# Reading the interface between a minibinder and XerD

The starting design is an 87-residue helical minibinder that rests three of its helices against the integrase/recombinase XerD from Bacillales, or possibly just one domain of it. All structures and outcomes here are model predictions, and none comes from an experiment.

Target sequence: MLLSRAWEKYESDKKIEGFSPHTLKAYRLQATLLIRHFNDIEIGTLTTEQLKSYLSESSEQLKPSSLAHRIRFMKSLFRWSH

Starting design: SDAAAKKAFARGLLKTFRLMIKQVRKELGSGVADNMIRYFNEAFEKASKEVDEEEAFDKAMESIKKKSKPSEYKALISGYFDAAEAQ

Folding the sequences together gives this model.
């Protein structure tokens, strides 16, 4: 399953669970950036090391609060995809 | 409302920090983790008197970054996302 399709399913499920529009809007931005960085690869091929490297690169460019939001989104997405 | 949703979203930062610290405690020990908590709390409480929670979080994390070794701060940032969560 491609990252973009995983995001679409995740967003739909989290709307039903009652996630606020504000949270989903913030997460959609994070999803767009994640998909672009990995060229919309299959989610099952991503390793923890690839994700840690992405976060390390992100930490050089992001405010800590923005980075923490990214970490929270990524944990939620990849846990959901299991 | 937008204001209420923004506050709830900002409170998620503190939950995320606690999980990051849990991972630091596991990897680097309680001494490093407890110092980071102390640096965070002191800066966060001071900043919260003047700025919103998100900006206070930024100032608190900068305090940790300034007072910790680069390797310790990197562990805080990336260690939360470990192999156990990929299972």
């Amino acid at each position: 399953m491609l990252l973009s399709r995983a995001w679409e399913k995740y967003e739909s499920d989290k709307k039903i669970e009652g996630f606020s529009p504000h949270t989903l809007k913030a997460y959609r931005l994070q999803a767009t950036l994640l998909i672009r960085h990995f060229n919309d690869i299959e989610i099952g091929t991503l390793t923890t090391e690839q994700l840690k490297s992405y976060l390390s690169e992100s930490s050089e460019q992001l405010k800590p609060s923005s980075l923490a939001h990214r970490i929270r989104f990524m944990k939620s997405l990849f846990r959901w995809s299991h | 409302s937008d204001a209420a949703a923004k506050k709830a979203f900002a409170r998620g930062l503190l939950k995320t920090f606690r999980l990051m610290i849990k991972q630091v405690r596991k990897e680097l020990g309680s001494g490093v983790a407890d110092n980071m908590i102390r640096y965070f709390n002191e800066a966060f409480e001071k900043a919260s008197k003047e700025v919103d929670e998100e900006e206070a979080f930024d100032k608190a994390m900068e305090s940790i970054k300034k007072k910790s070794k680069p390797s310790e701060y990197k562990a805080l940032i990336s260690g939360y996302f470990d192999a156990a969560e990929a299972q």

Binder helix 1 sets F9 and L13 against target H69. Helix 3 gathers E54, F57, D58 and M61 around target P64 and S65, while helix 4 lays I77, Y80 and F81 on a largely hydrophobic surface. Each round alters the binder, beginning from the running best, initially this design.

## The hydrophobic surface and the P64–S65 site

Problem: Binder F81 lies against target L51, L55, M74 and K75, while binder K22 has no regular partner. What does K22E+F81V do?

Solution: The modelled interaction stays about the same. V81 reaches only target L55, but the binder shifts, and new contacts elsewhere may compensate.

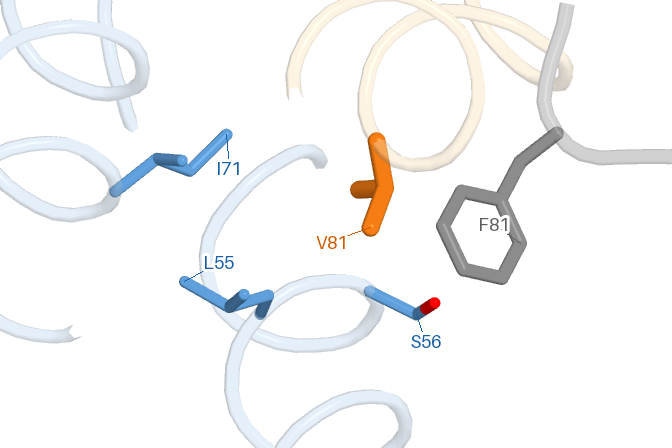
F81V near target L55, S56 and I71, with the old side chain gray, the new one orange and target residues blue. In every panel, a dashed line is a polar contact in that particular model; only those that persist from model to model count as bonds in the text.

Problem: Binder D58 touches target P64 and hydrogen-bonds to the side chain and backbone of S65. Binder Y80 meets target I71 and K75. How does D58I+Y80Q fare?

Solution: The modelled interaction gets much weaker, with no reliable placement. Isoleucine cannot make aspartate's hydrogen bonds, a plausible cause, though Y80Q may contribute.

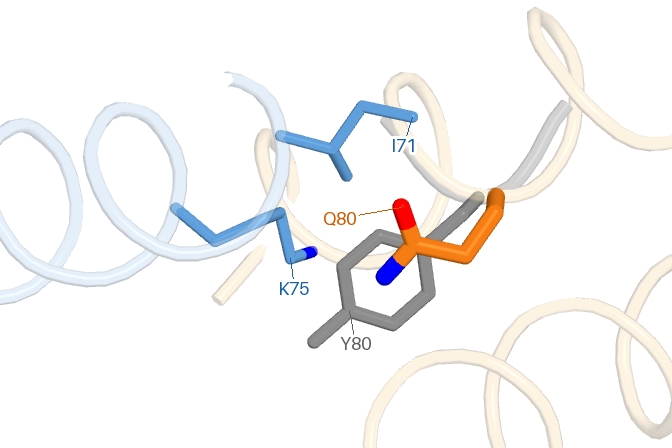
Y80Q overlaid on the earlier pose, beside target I71 and K75.

Problem: Binder F57 covers target P64, S65 and A68; binder A86 makes no lasting contact. What follows from F57I+A86I?

Solution: Little changes in predicted strength. Neither isoleucine engages, but a shift brings binder E62 to target P64 and binder K65 to target S59, perhaps offsetting the loss.

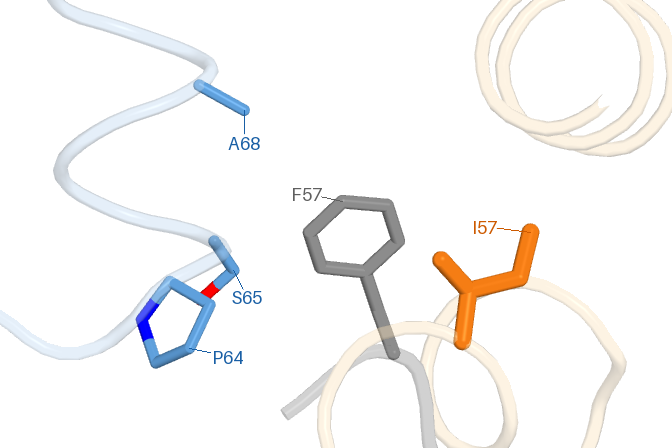
F57I beside target P64, S65 and A68.

Problem: Binder T16 grazes target A68 and R72, while binder E54 touches target S65 and hydrogen-bonds to H69. What about T16V+E54N?

Solution: A weaker modelled interaction results, and the pose is uncertain. Shorter, uncharged asparagine may be a poor stand-in for glutamate.

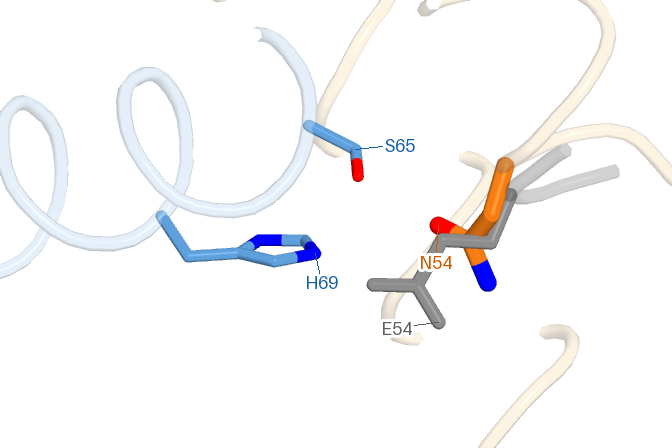
E54N near target S65 and H69.

Problem: Binder E62 brushes target P64, and binder F81 occupies its hydrophobic patch. Does E62G+F81L matter?

Solution: Hardly, as the modelled interaction holds level. G62 loses touch, while L81 meets target K52 and L55, suggesting that a smaller hydrophobic group can serve.

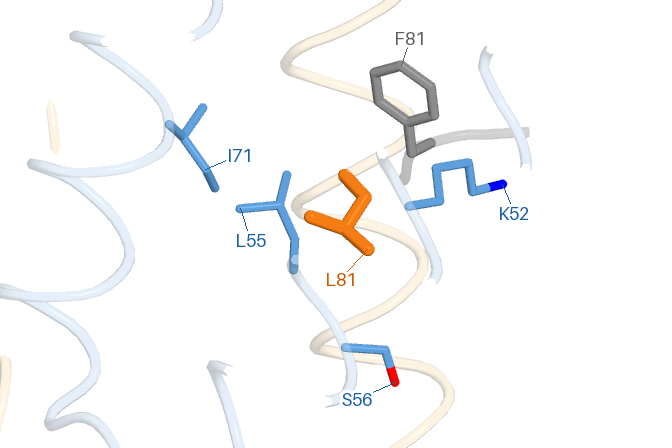
F81L among target K52, L55, S56 and I71.

Problem: Binder F9 contacts target H22, T23, A26 and H69. Binder T16 skims target A68 and R72, Y80 meets I71 and K75, and E85 grazes K75. Where does F9Q+T16Y+Y80T+E85D lead?

Solution: Predicted strength is essentially unchanged. Q9 keeps only target H69, and T80's backbone hydrogen-bonds to target K75. Y16 covers target A68, I71 and R72, and D85 pairs with target R79, so gains may balance losses.

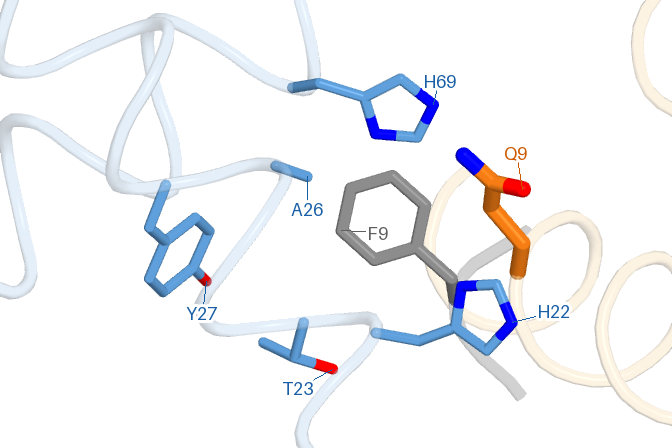
F9Q beside target H22, T23, A26 and H69.

Problem: Binder F57 sits on target P64, S65 and A68, and binder S78 scarcely reaches target K52. What happens with F57Y+S78V?

Solution: The modelled interaction gets much stronger, and this becomes the running best. Y57 keeps the same partners, while V78 settles against target K52. Valine plausibly suits lysine's hydrocarbon stem, although neither substitution is tested alone.

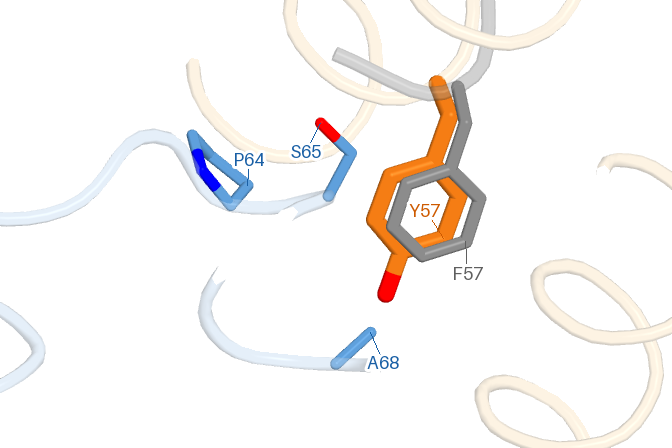
F57Y against target P64, S65 and A68.

## The binder's tail and helix 1

Problem: Binder K74 brushes target S56, and binder E85 now forms a salt bridge with target R79. How does K74M+E85R compare?

Solution: The modelled interaction is about as strong as before. M74 rests on target S56 and R85 hydrogen-bonds to the backbone of target L46, possibly replacing the lost bridge.

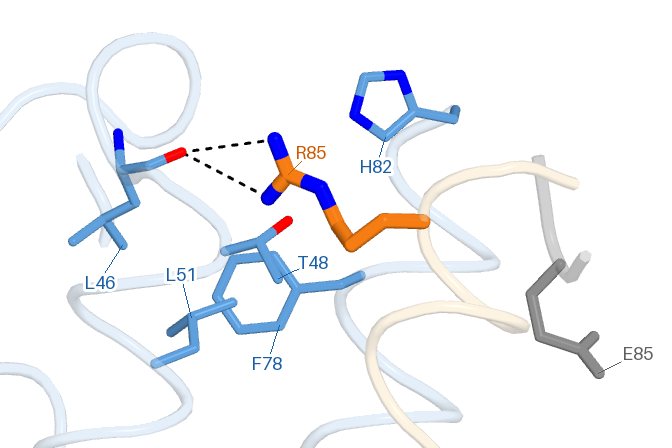
E85R near target L46, T48, L51 and F78.

Problem: Binder G12 grazes target R72, and binder L13 touches target S65. Binder Y80 contacts target I71 and K75, and E85 bridges to target R79. What comes of G12W+L13Y+Y80V+E85W?

Solution: This round weakens the modelled interaction. W12 reaches target A68 and R72, and W85 spreads over a patch including target L51, M74 and F78. However, Y13 disengages and V80 keeps only target I71, losses that may outweigh the added packing.

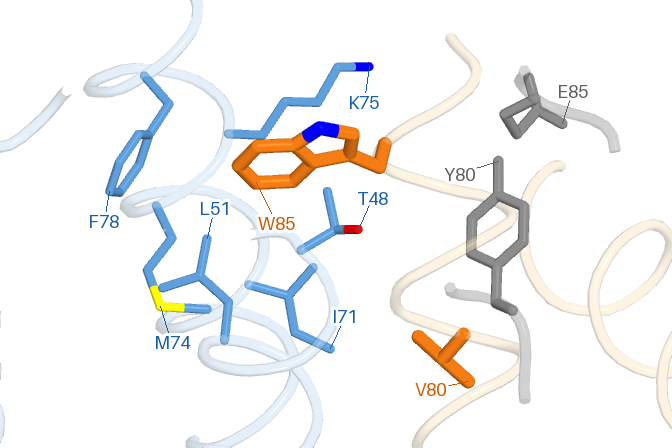
E85W and Y80V near target L51, I71, M74, K75 and F78.

Problem: Binder F9, L13, M61 and E85 contact target H69, S65, P64 and R79, respectively. What is the effect of F9L+L13V+M61R+E85D?

Solution: The modelled interaction becomes far weaker, and no dependable pose emerges. Trimming helix 1 while putting a charge beside proline may spoil the packing.

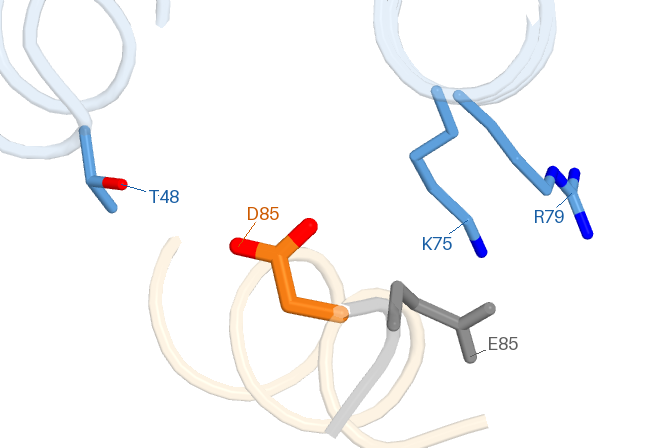
E85D near target T48, K75 and R79.

## Helix 3 and its acidic residues

Problem: Binder E54 now hydrogen-bonds to target S65, and binder M61 leans on target P64. How does E54Q+M61L turn out?

Solution: A much weaker modelled interaction follows. Both residues keep their neighbours, but Q54 lacks the hydrogen bond. Losing the charge may matter; the contacts alone hardly explain so large a drop.

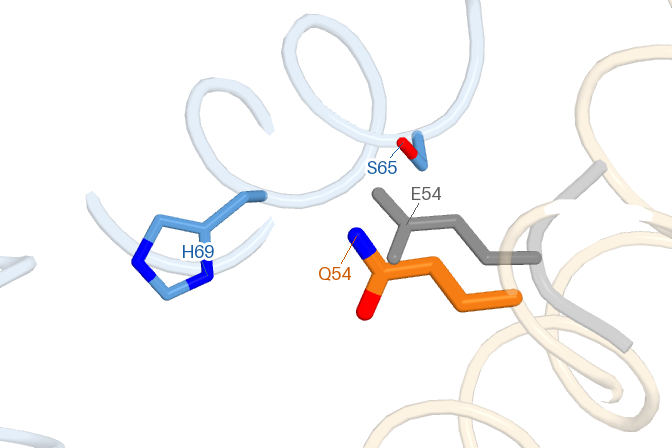
E54Q beside target S65 and H69.

Problem: Binder D58 hydrogen-bonds to target S65, and binder D82 forms a salt bridge with target K52. What does D58R+D82Q bring?

Solution: The modelled interaction weakens sharply, leaving the placement unresolved. Arginine cannot accept hydrogen bonds as aspartate does, and glutamine cannot form a salt bridge, so either could be responsible.

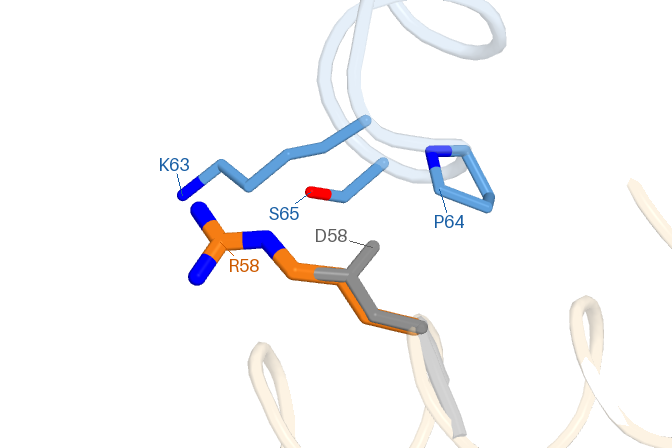
D58R overlaid on the earlier pose, near target K63, P64 and S65.

## Helix 4 and the charged rim

Problem: Binder A3 and G79 lack stable contacts, G12 skims target R72, and Y80 meets target I71 and K75. What would you expect from A3E+G12E+G79A+Y80H?

Solution: The modelled interaction grows much stronger, and all four substitutions join the running best. In a shifted pose, E12 forms a salt bridge with target R72, H80 meets target A68 and I71, and binder F9 gains target A68 and R72. E3 and A79 remain unengaged. The charge pair probably helps, but its share is not isolated.

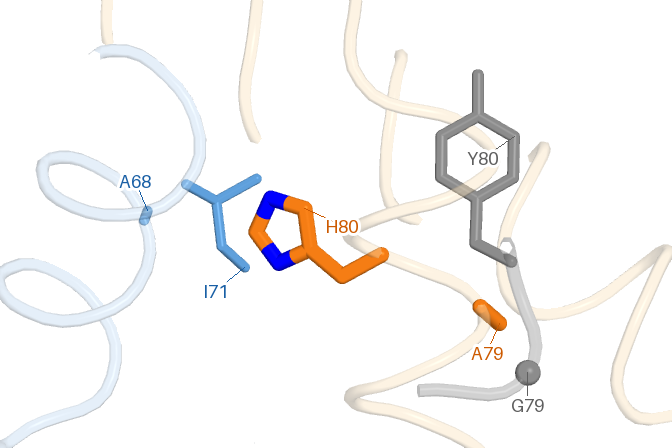
Y80H and G79A with target A68 and I71.

Problem: Binder K65 now hydrogen-bonds to the backbone of target S59, and binder K74 pairs with target E60. How does K65I+K74R do?

Solution: The modelled interaction is much weaker, without a trustworthy pose. Isoleucine's side chain cannot donate that hydrogen bond, and arginine, though still positive, may fit differently.

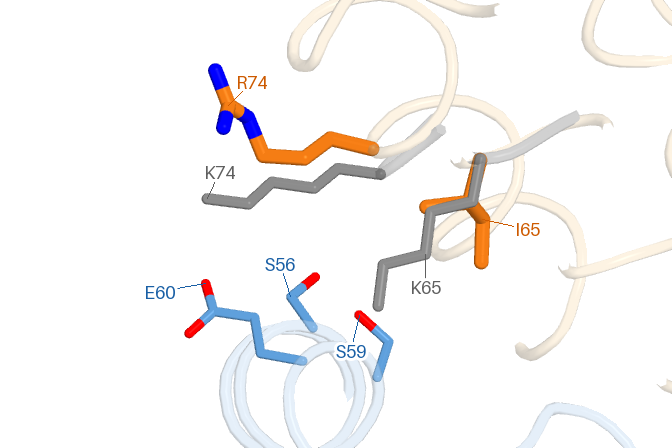
K65I and K74R overlaid on the earlier pose, near target S56, S59 and E60.

Problem: Binder I77 nestles among target L55, S59 and L67, while binder K74 bridges to target E60. What about K74L+I77F?

Solution: The pair greatly weakens the modelled interaction. The binder moves, with L74 on target S56 and F77 on target L67 and I71. The lost salt bridge and the bulkier ring are both plausible causes.

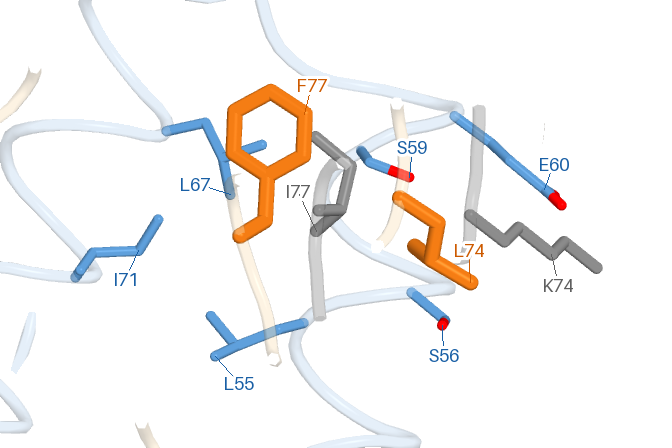
I77F and K74L among target L55, S56, E60, L67 and I71.

Problem: Binder Y57 covers target P64 and S65. Binder Q87 touches target R72 and hydrogen-bonds through its own backbone to target S76. Where does Y57E+Q87N land?

Solution: The modelled interaction gets far weaker. E57 disengages, N87 only brushes target S76, and binder E12 loses its bridge to target R72. Since isoleucine at 57 is tolerated in an earlier round, the new charge may matter more than the missing ring, though Q87N could contribute.

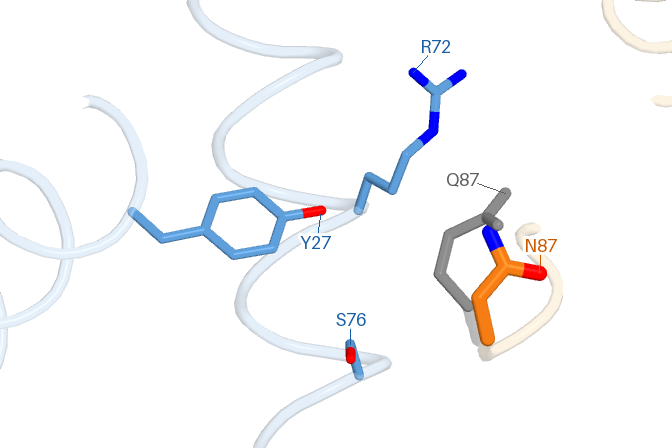
Q87N near target Y27, R72 and S76.

## The whole interface

The overall best carries F57Y+S78V and A3E+G12E+G79A+Y80H. Its modelled interaction is much stronger than the starting design's, and its interface is predicted with confidence.

Final design: SDEAAKKAFARELLKTFRLMIKQVRKELGSGVADNMIRYFNEAFEKASKEVDEEEAYDKAMESIKKKSKPSEYKALIVAHFDAAEAQ

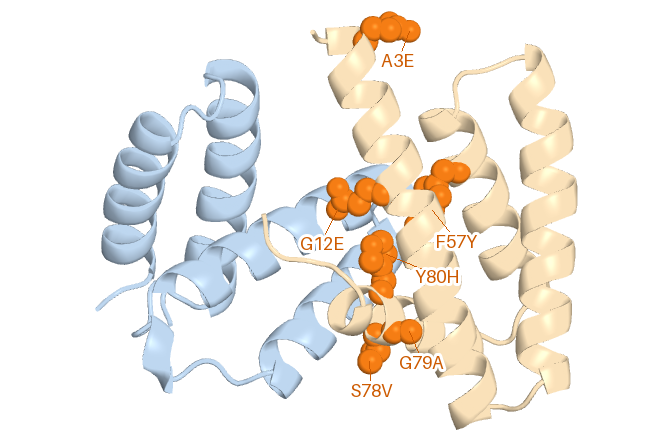
The final complex, with the target pale blue, the binder pale orange and side chains that differ from the start as orange spheres.

The predictions favor hydrophobic packing bordered by matched charges. At target P64 and S65, they favor binder D58 as a hydrogen-bond acceptor, alongside acidic E54, aromatic Y57 and nonpolar M61. On helix 4, they favor branched hydrophobic residues at 77 and 78, histidine at 80, and a hydrophobic residue at 81, where size appears flexible. Around the rim, binder E12, K74 and D82 complement target R72, E60 and K52, while binder K65 reaches the target backbone.

They disfavor designs that replace the acids at binder 54 or 58, put glutamate at 57 or arginine at 61, or enlarge 77 while removing the charge at 74. Because every round combines substitutions, each of these preferences remains an inference.